Engineer: What is the target?

Analyst: A bacterial CRM domain-containing protein, or possibly one domain of it. The site spans helices, strands and loops, mixing hydrophobic side chains with charged ones.

Engineer: The target sequence is: MNAKKRSKLSSLSHHLDPLVFIGRGGVNDGVINSIEKNIEKYELIKVKFNDHKENKKELSKKISETLDCEVVKIIGHTLILYKENSDSEKRSIKV
The starting antibody Fv is: VH: QVQLQQSGPDVVRPGVSVKISCKGSGYTFDDSFMHWVKQSHAKSLEWIGVIFIAFDQLKYNQKFKGKAAITVDKSSSTAYLELARLTSEDSAIYYCASKNHLLGDYYWGQGTSVTVSS VL: DIVLTQSPATLSVTPGDSVSLSCRASQTVYNELHWYQQKSHESPRLLIKYASESVSGIPSRFSGSGSGTDFTLSINSVETEDFGMYFCQQVDDLPRTFGAGTKLELK

This is the structural model for those sequences.
Amino acid sequence: MNAKKRSKLSSLSHHLDPLVFIGRGGVNDGVINSIEKNIEKYELIKVKFNDHKENKKELSKKISETLDCEVVKIIGHTLILYKENSDSEKRSIKV
Amino acid sequence: QVQLQQSGPDVVRPGVSVKISCKGSGYTFDDSFMHWVKQSHAKSLEWIGVIFIAFDQLKYNQKFKGKAAITVDKSSSTAYLELARLTSEDSAIYYCASKNHLLGDYYWGQGTSVTVSS
Amino acid sequence: DIVLTQSPATLSVTPGDSVSLSCRASQTVYNELHWYQQKSHESPRLLIKYASESVSGIPSRFSGSGSGTDFTLSINSVETEDFGMYFCQQVDDLPRTFGAGTKLELK
Repeated sequence: MNAKKRSKLSSLSHHLDPLVFIGRGGVNDGVINSIEKNIEKYELIKVKFNDHKENKKELSKKISETLDCEVVKIIGHTLILYKENSDSEKRSIKV
Repeated sequence: QVQLQQSGPDVVRPGVSVKISCKGSGYTFDDSFMHWVKQSHAKSLEWIGVIFIAFDQLKYNQKFKGKAAITVDKSSSTAYLELARLTSEDSAIYYCASKNHLLGDYYWGQGTSVTVSS
Repeated sequence: DIVLTQSPATLSVTPGDSVSLSCRASQTVYNELHWYQQKSHESPRLLIKYASESVSGIPSRFSGSGSGTDFTLSINSVETEDFGMYFCQQVDDLPRTFGAGTKLELK
């Protein structure tokens, strides 16, 4: 992902509310499944760390590798994820 | 044009339940967050909870767990707030507020007054 | 829960005055703070989103500034229609929380 696209996605993400929350259970199968269904529909989503805050970078990398999605940024206790829908007619984000 | 139309005022006795409706129009109802907010006569605003409608993803303020229940009927584009076992402390104006996931702005309903008369 | 402390509780002004309303958060909320106006018997009206961003349909005399824990709503040249309550709301963490409000009233 080039710097211009990352910057635009970062700007768009500013107004998102979290769709997925990471609690004491960490990045478990439930969290992964929730991220997968939300990112498939909306392409750009915000995930909030309510726990495991000291491990944000490591857990974000795990999510990115597991779901083949991109980390747009990590700021405060939030993670911004992006995955372009391969079907252009289902795309929510138009760049 | 986005509109959130809430049900009319209720005056009820202690111990009963009420169910407030909030009908959304002018936007994609399923792709939105629906929030509920309580405003007591002391003017304080308290966030009750939220549902992300597409996936029925609920979060409650711990203070309102056991008091409030948020539900939706997608086919009628209507969200509901049910308040259980009412006391005089539940007398307030209750607002719904909607935000589309991608579009950013909040739109508020007109409010529903609940008065618990003992 | 994140506590928002608004000051002053009441601000008495003459139309044409410029004023500033304060909101302080008990921990950083970054820029995740909104300002609302509420007139008597009306629902809250969003004035400023994300600390400083304008909202369509809101007069330009309203502006917001600040980040982290200290936030300010400014009203340049108050008009008579501006009297009412002003609330801040943090949207960084759950539960979402509001300040107790500042009443803007005619002197």
How do they meet?

Analyst: VH covers the target's Leu19 and Tyr42, VL reaches His14, His15, Phe21 and Lys48, and both contact Asp17. Binder residues carry VH or VL, numbered sequentially along each chain; the others are the target's. All structures and binding effects here are computer predictions, not measurements.

Engineer: What does VL Glu53Asp/Asp93Glu do in round one?

Analyst: It is predicted to strengthen binding and becomes the running best. In CDR-L2, the shorter VL Asp53 keeps a hydrogen bond to His15 but loses His14. In CDR-L3, VL Glu93 forms a salt bridge with Lys53, plausibly through its longer reach. VL Tyr50 also gains a hydrogen bond to Asp17. The pair leaves individual credit unresolved.

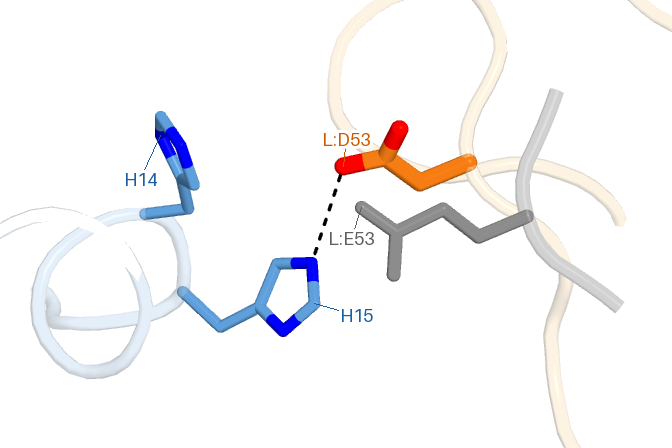
VL Glu53Asp near His14 and His15, with old side chains gray, new ones orange and target residues blue. Dashes in these pictures mark polar contacts in a single prediction; a bond that most other predictions lack is treated as absent in the text.

Engineer: Next, VH Asp31Gln/Phe33Leu/Lys99Leu with VL Asp53Thr?

Analyst: Predicted affinity decreases sharply against the running best, and no reliable complex emerges. The mutations remove the charges pairing VH Asp31 with Lys41 and VH Lys99 with Asp17, along with a ring against Leu19. Any of these could matter.

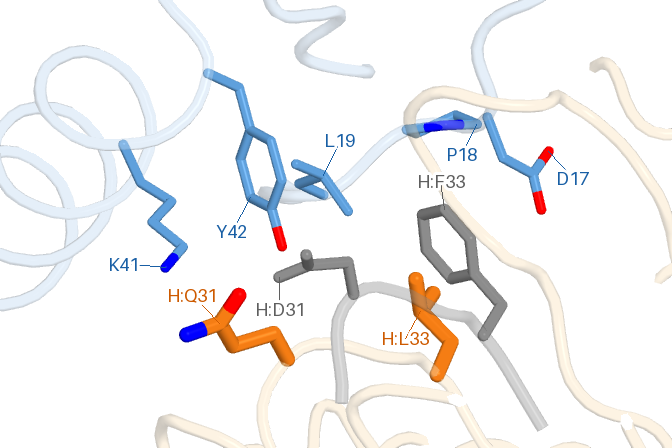
VH Asp31Gln/Phe33Leu with Asp17, Pro18, Leu19, Lys41 and Tyr42.

Engineer: And VH Asp31Ser/Phe55Leu?

Analyst: This is predicted to be strongly deleterious, with the binding geometry uncertain. In CDR-H1, serine cannot supply a salt bridge to Lys41. In CDR-H2, leucine may cover the helical Lys37, Asn38 and Lys41 less well than phenylalanine does.

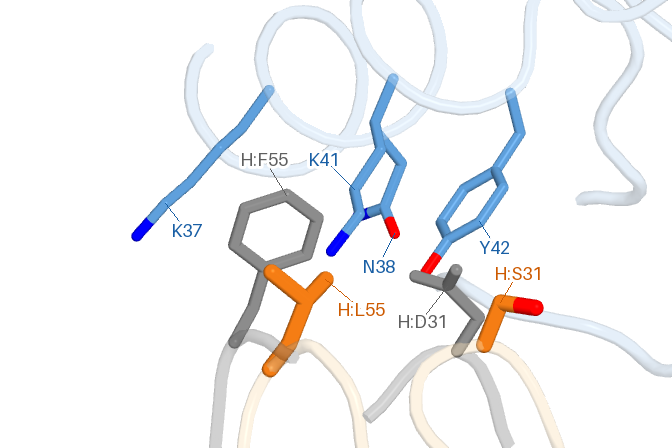
VH Asp31Ser/Phe55Leu with Lys37, Asn38, Lys41 and Tyr42.

Engineer: What about VH Asp30Asn with VL Tyr30Arg/Asp53Glu/Leu94Phe?

Analyst: The set is predicted to weaken binding greatly. In the running best, VL Tyr30 rests on Gly76 and VL Leu94 on Phe21. Added charge or bulk might disturb those fits, but the variant has no dependable model to check.

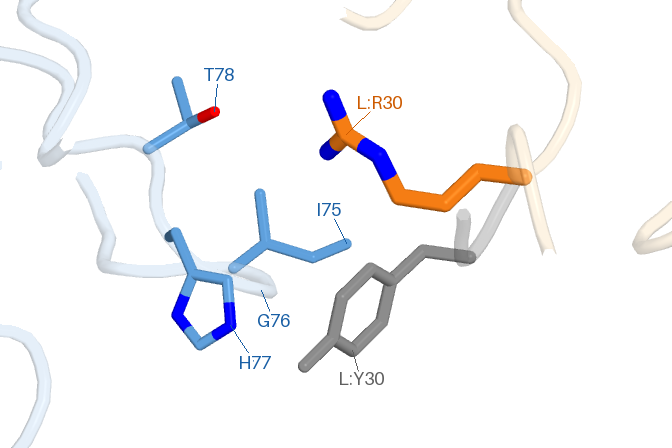
VL Tyr30Arg with Ile75, Gly76, His77 and Thr78.

Engineer: How does VH Asp30Gly/Tyr106Asp with VL Tyr50Phe/Asp92Asn fare?

Analyst: Predicted affinity falls steeply, and placement becomes unreliable. Both replaced tyrosines hydrogen-bond to Asp17; phenylalanine lacks the hydroxyl, and aspartate could repel it. VL Asn92 also lacks the charge that pairs with Lys48.

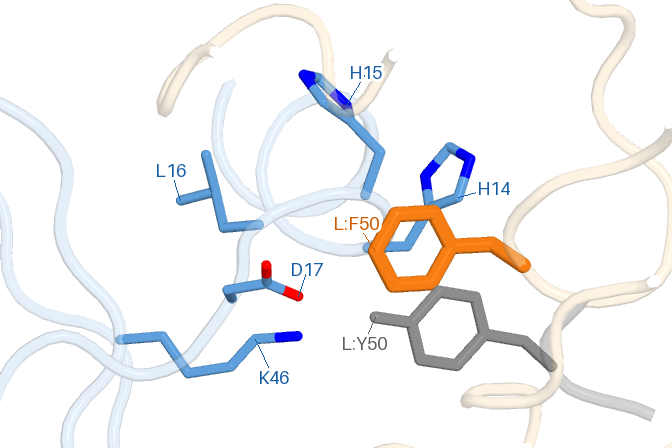
VL Tyr50Phe with His14, His15, Leu16, Asp17 and Lys46.

Engineer: Then VH Asp30Phe/Asp31Gly/His35Arg with VL Leu94Thr?

Analyst: It is predicted to be highly deleterious, so the round-one design stays. No convincing arrangement is found. Glycine removes the VH side chain that engages Lys41 and Tyr42, while threonine offers Phe21 less hydrophobic surface, though neither can be singled out.

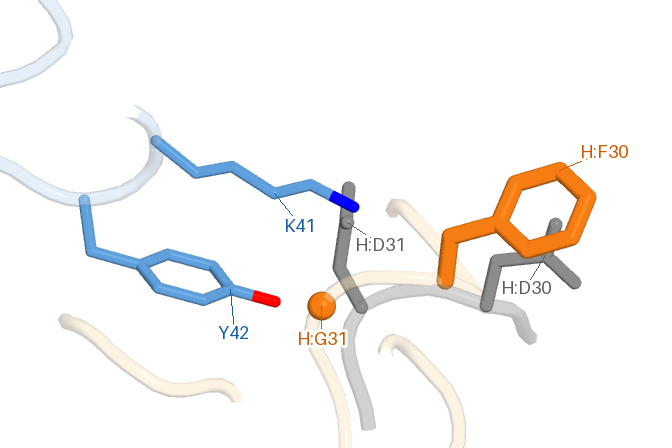
VH Asp30Phe/Asp31Gly with Lys41 and Tyr42.

Engineer: What happens with VH His101Tyr?

Analyst: Predicted affinity increases, making this the running best. Like histidine, the CDR-H3 tyrosine nestles against Leu16, Leu19 and Tyr42 and hydrogen-bonds to the Leu44 backbone. Unchanged partners don't explain the gain, but the larger ring may fill this hydrophobic patch better.

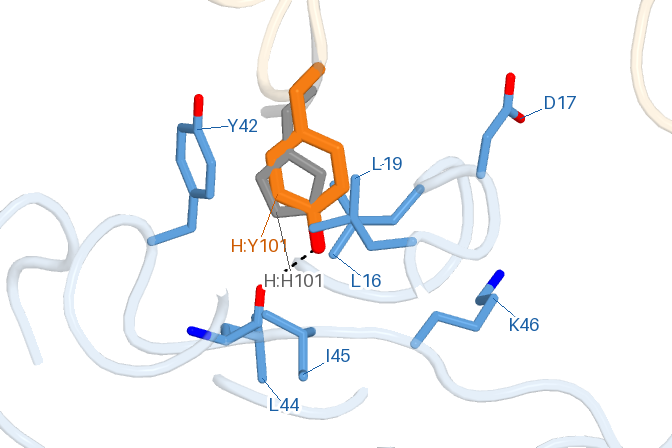
VH His101Tyr with Leu16, Leu19, Tyr42 and Leu44.

Engineer: And VH Phe33Arg/Phe55His/Gln57Ser/Tyr101Leu?

Analyst: That is predicted to weaken binding severely, leaving no trustworthy structure. Aromatic packing around Leu19 and along the helix is altered all at once. VH Ser57 may also be too short for glutamine's hydrogen bonds to Asn38 and the Leu19 backbone.

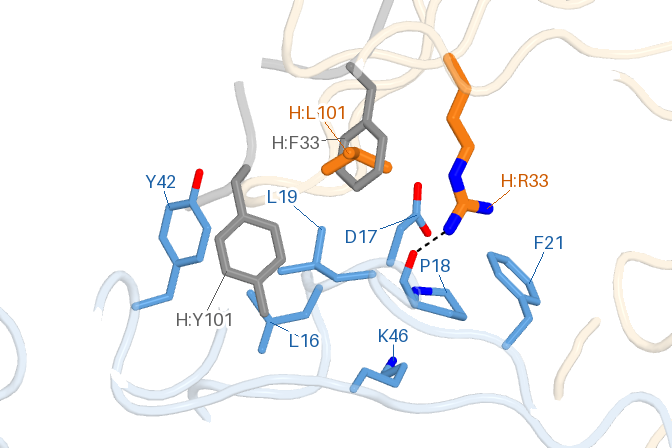
VH Phe33Arg/Tyr101Leu with Leu16, Asp17, Leu19 and Tyr42.

Engineer: What about VL Arg96Tyr?

Analyst: It is predicted to be beneficial and is carried forward. The CDR-L3 arginine's salt bridge to Asp17 disappears, and tyrosine only grazes Pro18 and Phe21. However, VH Phe33 now packs against Pro18, VH Tyr106 against Asp17, and VL Glu32 pairs with Lys48. The benefit may come from neighbors settling differently.

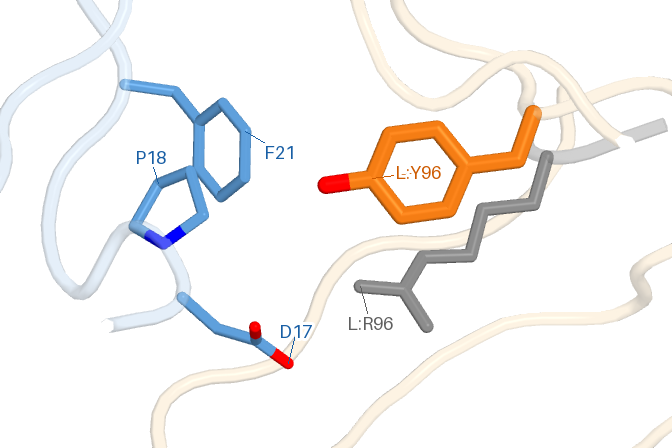
VL Arg96Tyr with Asp17, Pro18 and Phe21.

Engineer: How about VH Phe52Trp?

Analyst: Predicted affinity decreases substantially. Tryptophan retains phenylalanine's CDR-H2 contacts with Leu19 and Tyr42, but VH Asp31 loses its packing against Tyr42. The bigger ring may crowd that corner, although the contacts hardly account for so large a drop.

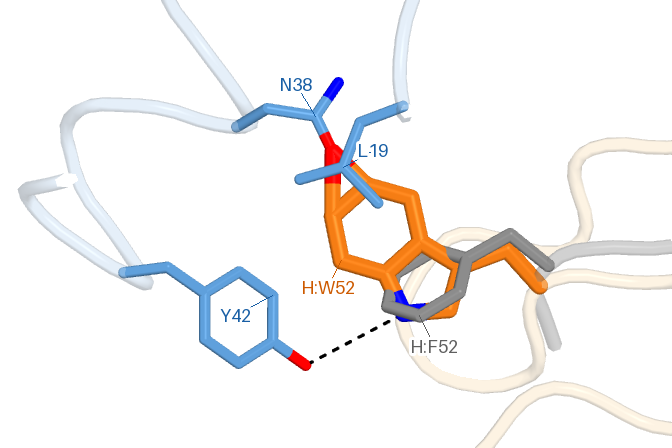
VH Phe52Trp with Leu19, Asn38 and Tyr42.

Engineer: And VL Asp53Glu alone?

Analyst: This is predicted to be neutral, so aspartate stays. In the current model aspartate hydrogen-bonds to His14; glutamate bonds to both histidines and leans on His14. Either acid seems adequate, suggesting that round one's gain owes more to VL Asp93Glu.

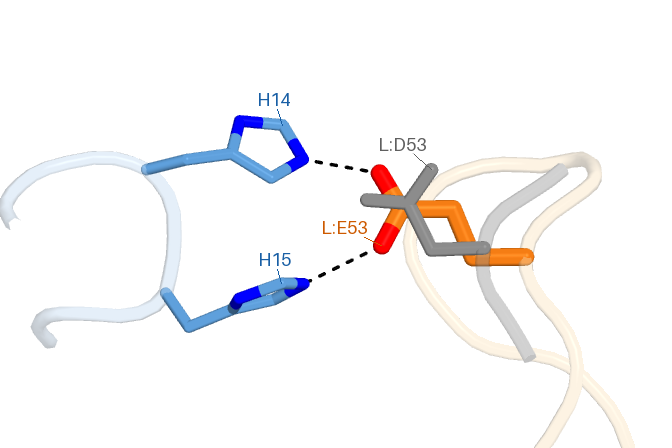
VL Asp53Glu with His14 and His15.

Engineer: What does VH Tyr101Ile with VL Tyr30Asn do?

Analyst: Together they are predicted to weaken binding markedly, and the complex cannot be placed with confidence. One ring is removed from the Leu16, Leu19 and Tyr42 patch, another from Gly76 and His77. Smaller side chains may cover these surfaces poorly.

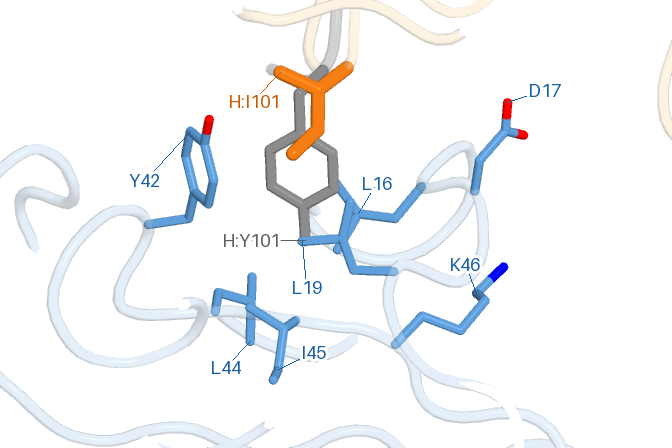
VH Tyr101Ile with Leu16, Leu19, Tyr42 and Leu44.

Engineer: Next, VH Lys99Trp with VL Tyr30Trp/Asp53Tyr/Leu94Thr?

Analyst: Predicted affinity drops heavily, with no credible binding mode. VH Lys99 normally pairs with Asp17 and hydrogen-bonds to the His15 backbone, a role tryptophan seems ill suited to. Added VL bulk or reduced packing on Phe21 could also contribute.

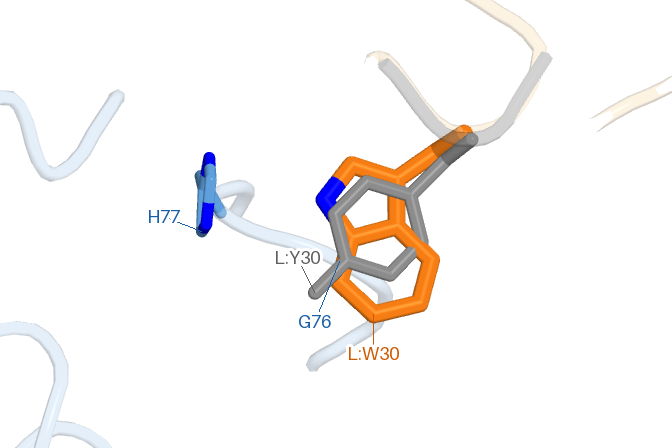
VL Tyr30Trp, overlaid on the earlier design's pose, with Gly76 and His77.

Engineer: And VH Asp31Leu by itself?

Analyst: It is predicted to be strongly deleterious, enough to leave the geometry unresolved. Leucine is similar in size but can neither pair with Lys41 nor hydrogen-bond to Tyr42 through its side chain. The acid therefore appears important, consistent with the sets containing glutamine, serine or glycine here.

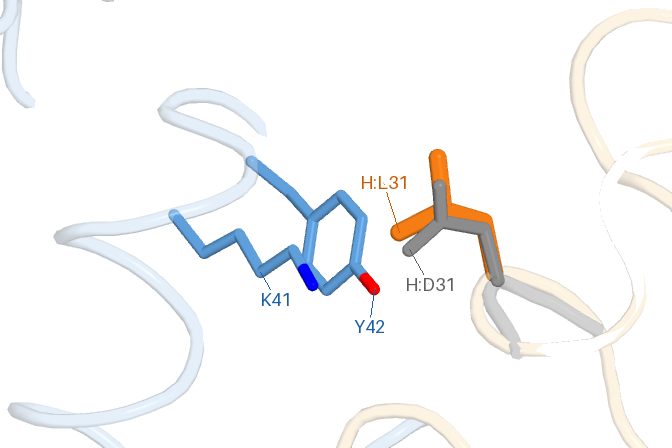
VH Asp31Leu, overlaid on the earlier design's pose, with Lys41 and Tyr42.

Engineer: What about VH Asp30Glu/Leu102Phe with VL Glu32Lys/Glu93Asp?

Analyst: The combination is predicted to strengthen binding and replaces the running best. VH Glu30 reaches Lys41 for a salt bridge, where aspartate had no steady contact. VH Phe102 packs against Leu16, Tyr42, Ser92 and Ile93, an area leucine only brushed. The VH gains seem to outweigh the loss of VL salt bridges to Lys48 and Lys53 and some packing elsewhere.

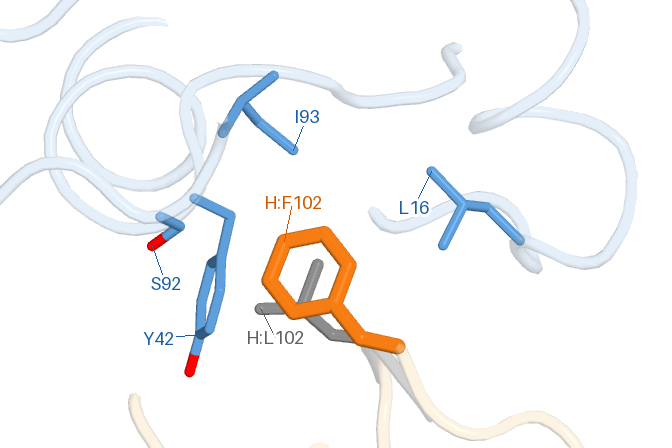
VH Leu102Phe with Leu16, Tyr42, Ser92 and Ile93.

Engineer: Then VH Phe102Val?

Analyst: Predicted affinity decreases, so phenylalanine stays. VH Val102 gains a backbone hydrogen bond to His15 but loses the ring's packing, and VH Glu30 lets go of Lys41. This suggests a large hydrophobic side chain helps at this CDR-H3 position.

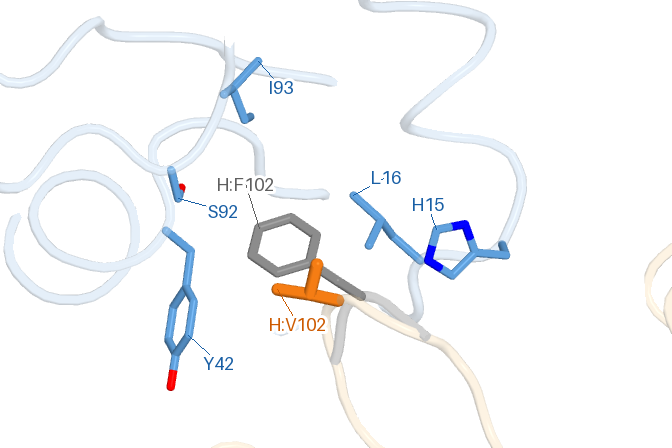
VH Phe102Val with His15, Leu16, Tyr42, Ser92 and Ile93.

Engineer: And VH Phe55Asp/Tyr106Lys with VL Tyr50Glu/Asp53Ser?

Analyst: It is predicted to weaken binding considerably. VH Asp55 trades helix packing for a hydrogen bond to Asn38, which VH Gln57 loses, and VH Lys106 finds no steady partner. Both VL replacements shift from His15 to His14, and VL Tyr50's bond to Asp17 disappears. The new polar contacts apparently cannot compensate.

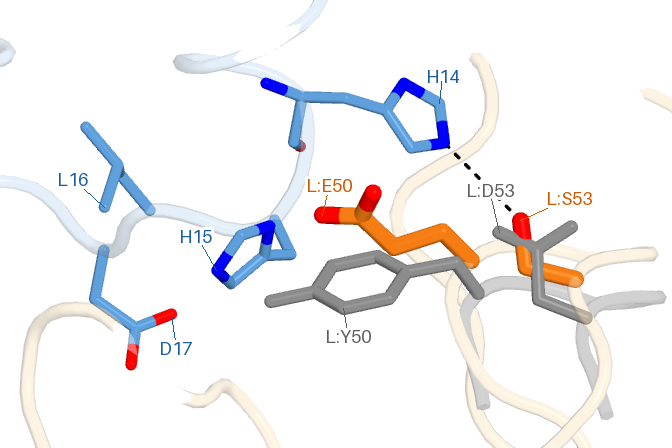
VL Tyr50Glu/Asp53Ser with His14, His15, Leu16 and Asp17.

Engineer: Which design comes out best overall?

Analyst: The round-fifteen design, with a confidently modelled interface and predicted binding far stronger than the start's. It carries VH Asp30Glu/His101Tyr/Leu102Phe and VL Glu32Lys/Glu53Asp/Arg96Tyr, with VL Asp93 restored.
Its sequence is: VH: QVQLQQSGPDVVRPGVSVKISCKGSGYTFEDSFMHWVKQSHAKSLEWIGVIFIAFDQLKYNQKFKGKAAITVDKSSSTAYLELARLTSEDSAIYYCASKNYFLGDYYWGQGTSVTVSS VL: DIVLTQSPATLSVTPGDSVSLSCRASQTVYNKLHWYQQKSHESPRLLIKYASDSVSGIPSRFSGSGSGTDFTLSINSVETEDFGMYFCQQVDDLPYTFGAGTKLELK

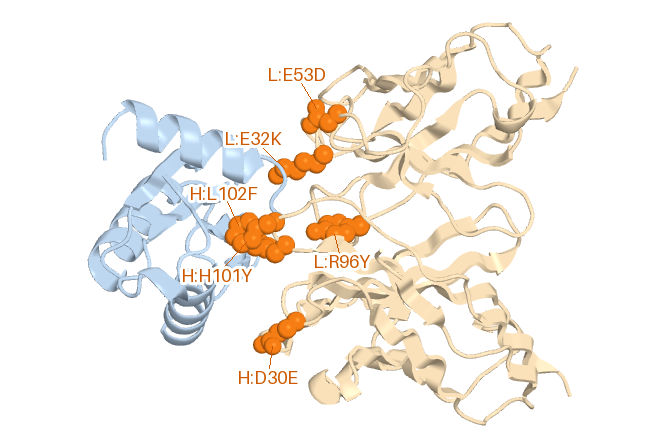
The final complex, target pale blue and binder pale orange, with side chains that differ from the start as orange spheres.

Engineer: So what does this target want from a binder?

Analyst: The predictions favor aromatics over the Leu16, Leu19 and Tyr42 patch, namely VH Tyr101, Phe102 and Phe52, with an acid at VH 31 facing Lys41. Single mutations support these choices. Evidence from combined mutations also favors VH Glu30 near Lys41, VH Phe55 on the helix, and VH Lys99 and VL Tyr50 at His15 and Asp17. Either acid suits VL 53, and tyrosine is preferred to arginine at VL 96 despite the lost salt bridge. The predictions argue against removing VH Asp31's charge, enlarging VH Phe52 to tryptophan, shrinking VH Phe102 to valine, or replacing several contacting rings at once.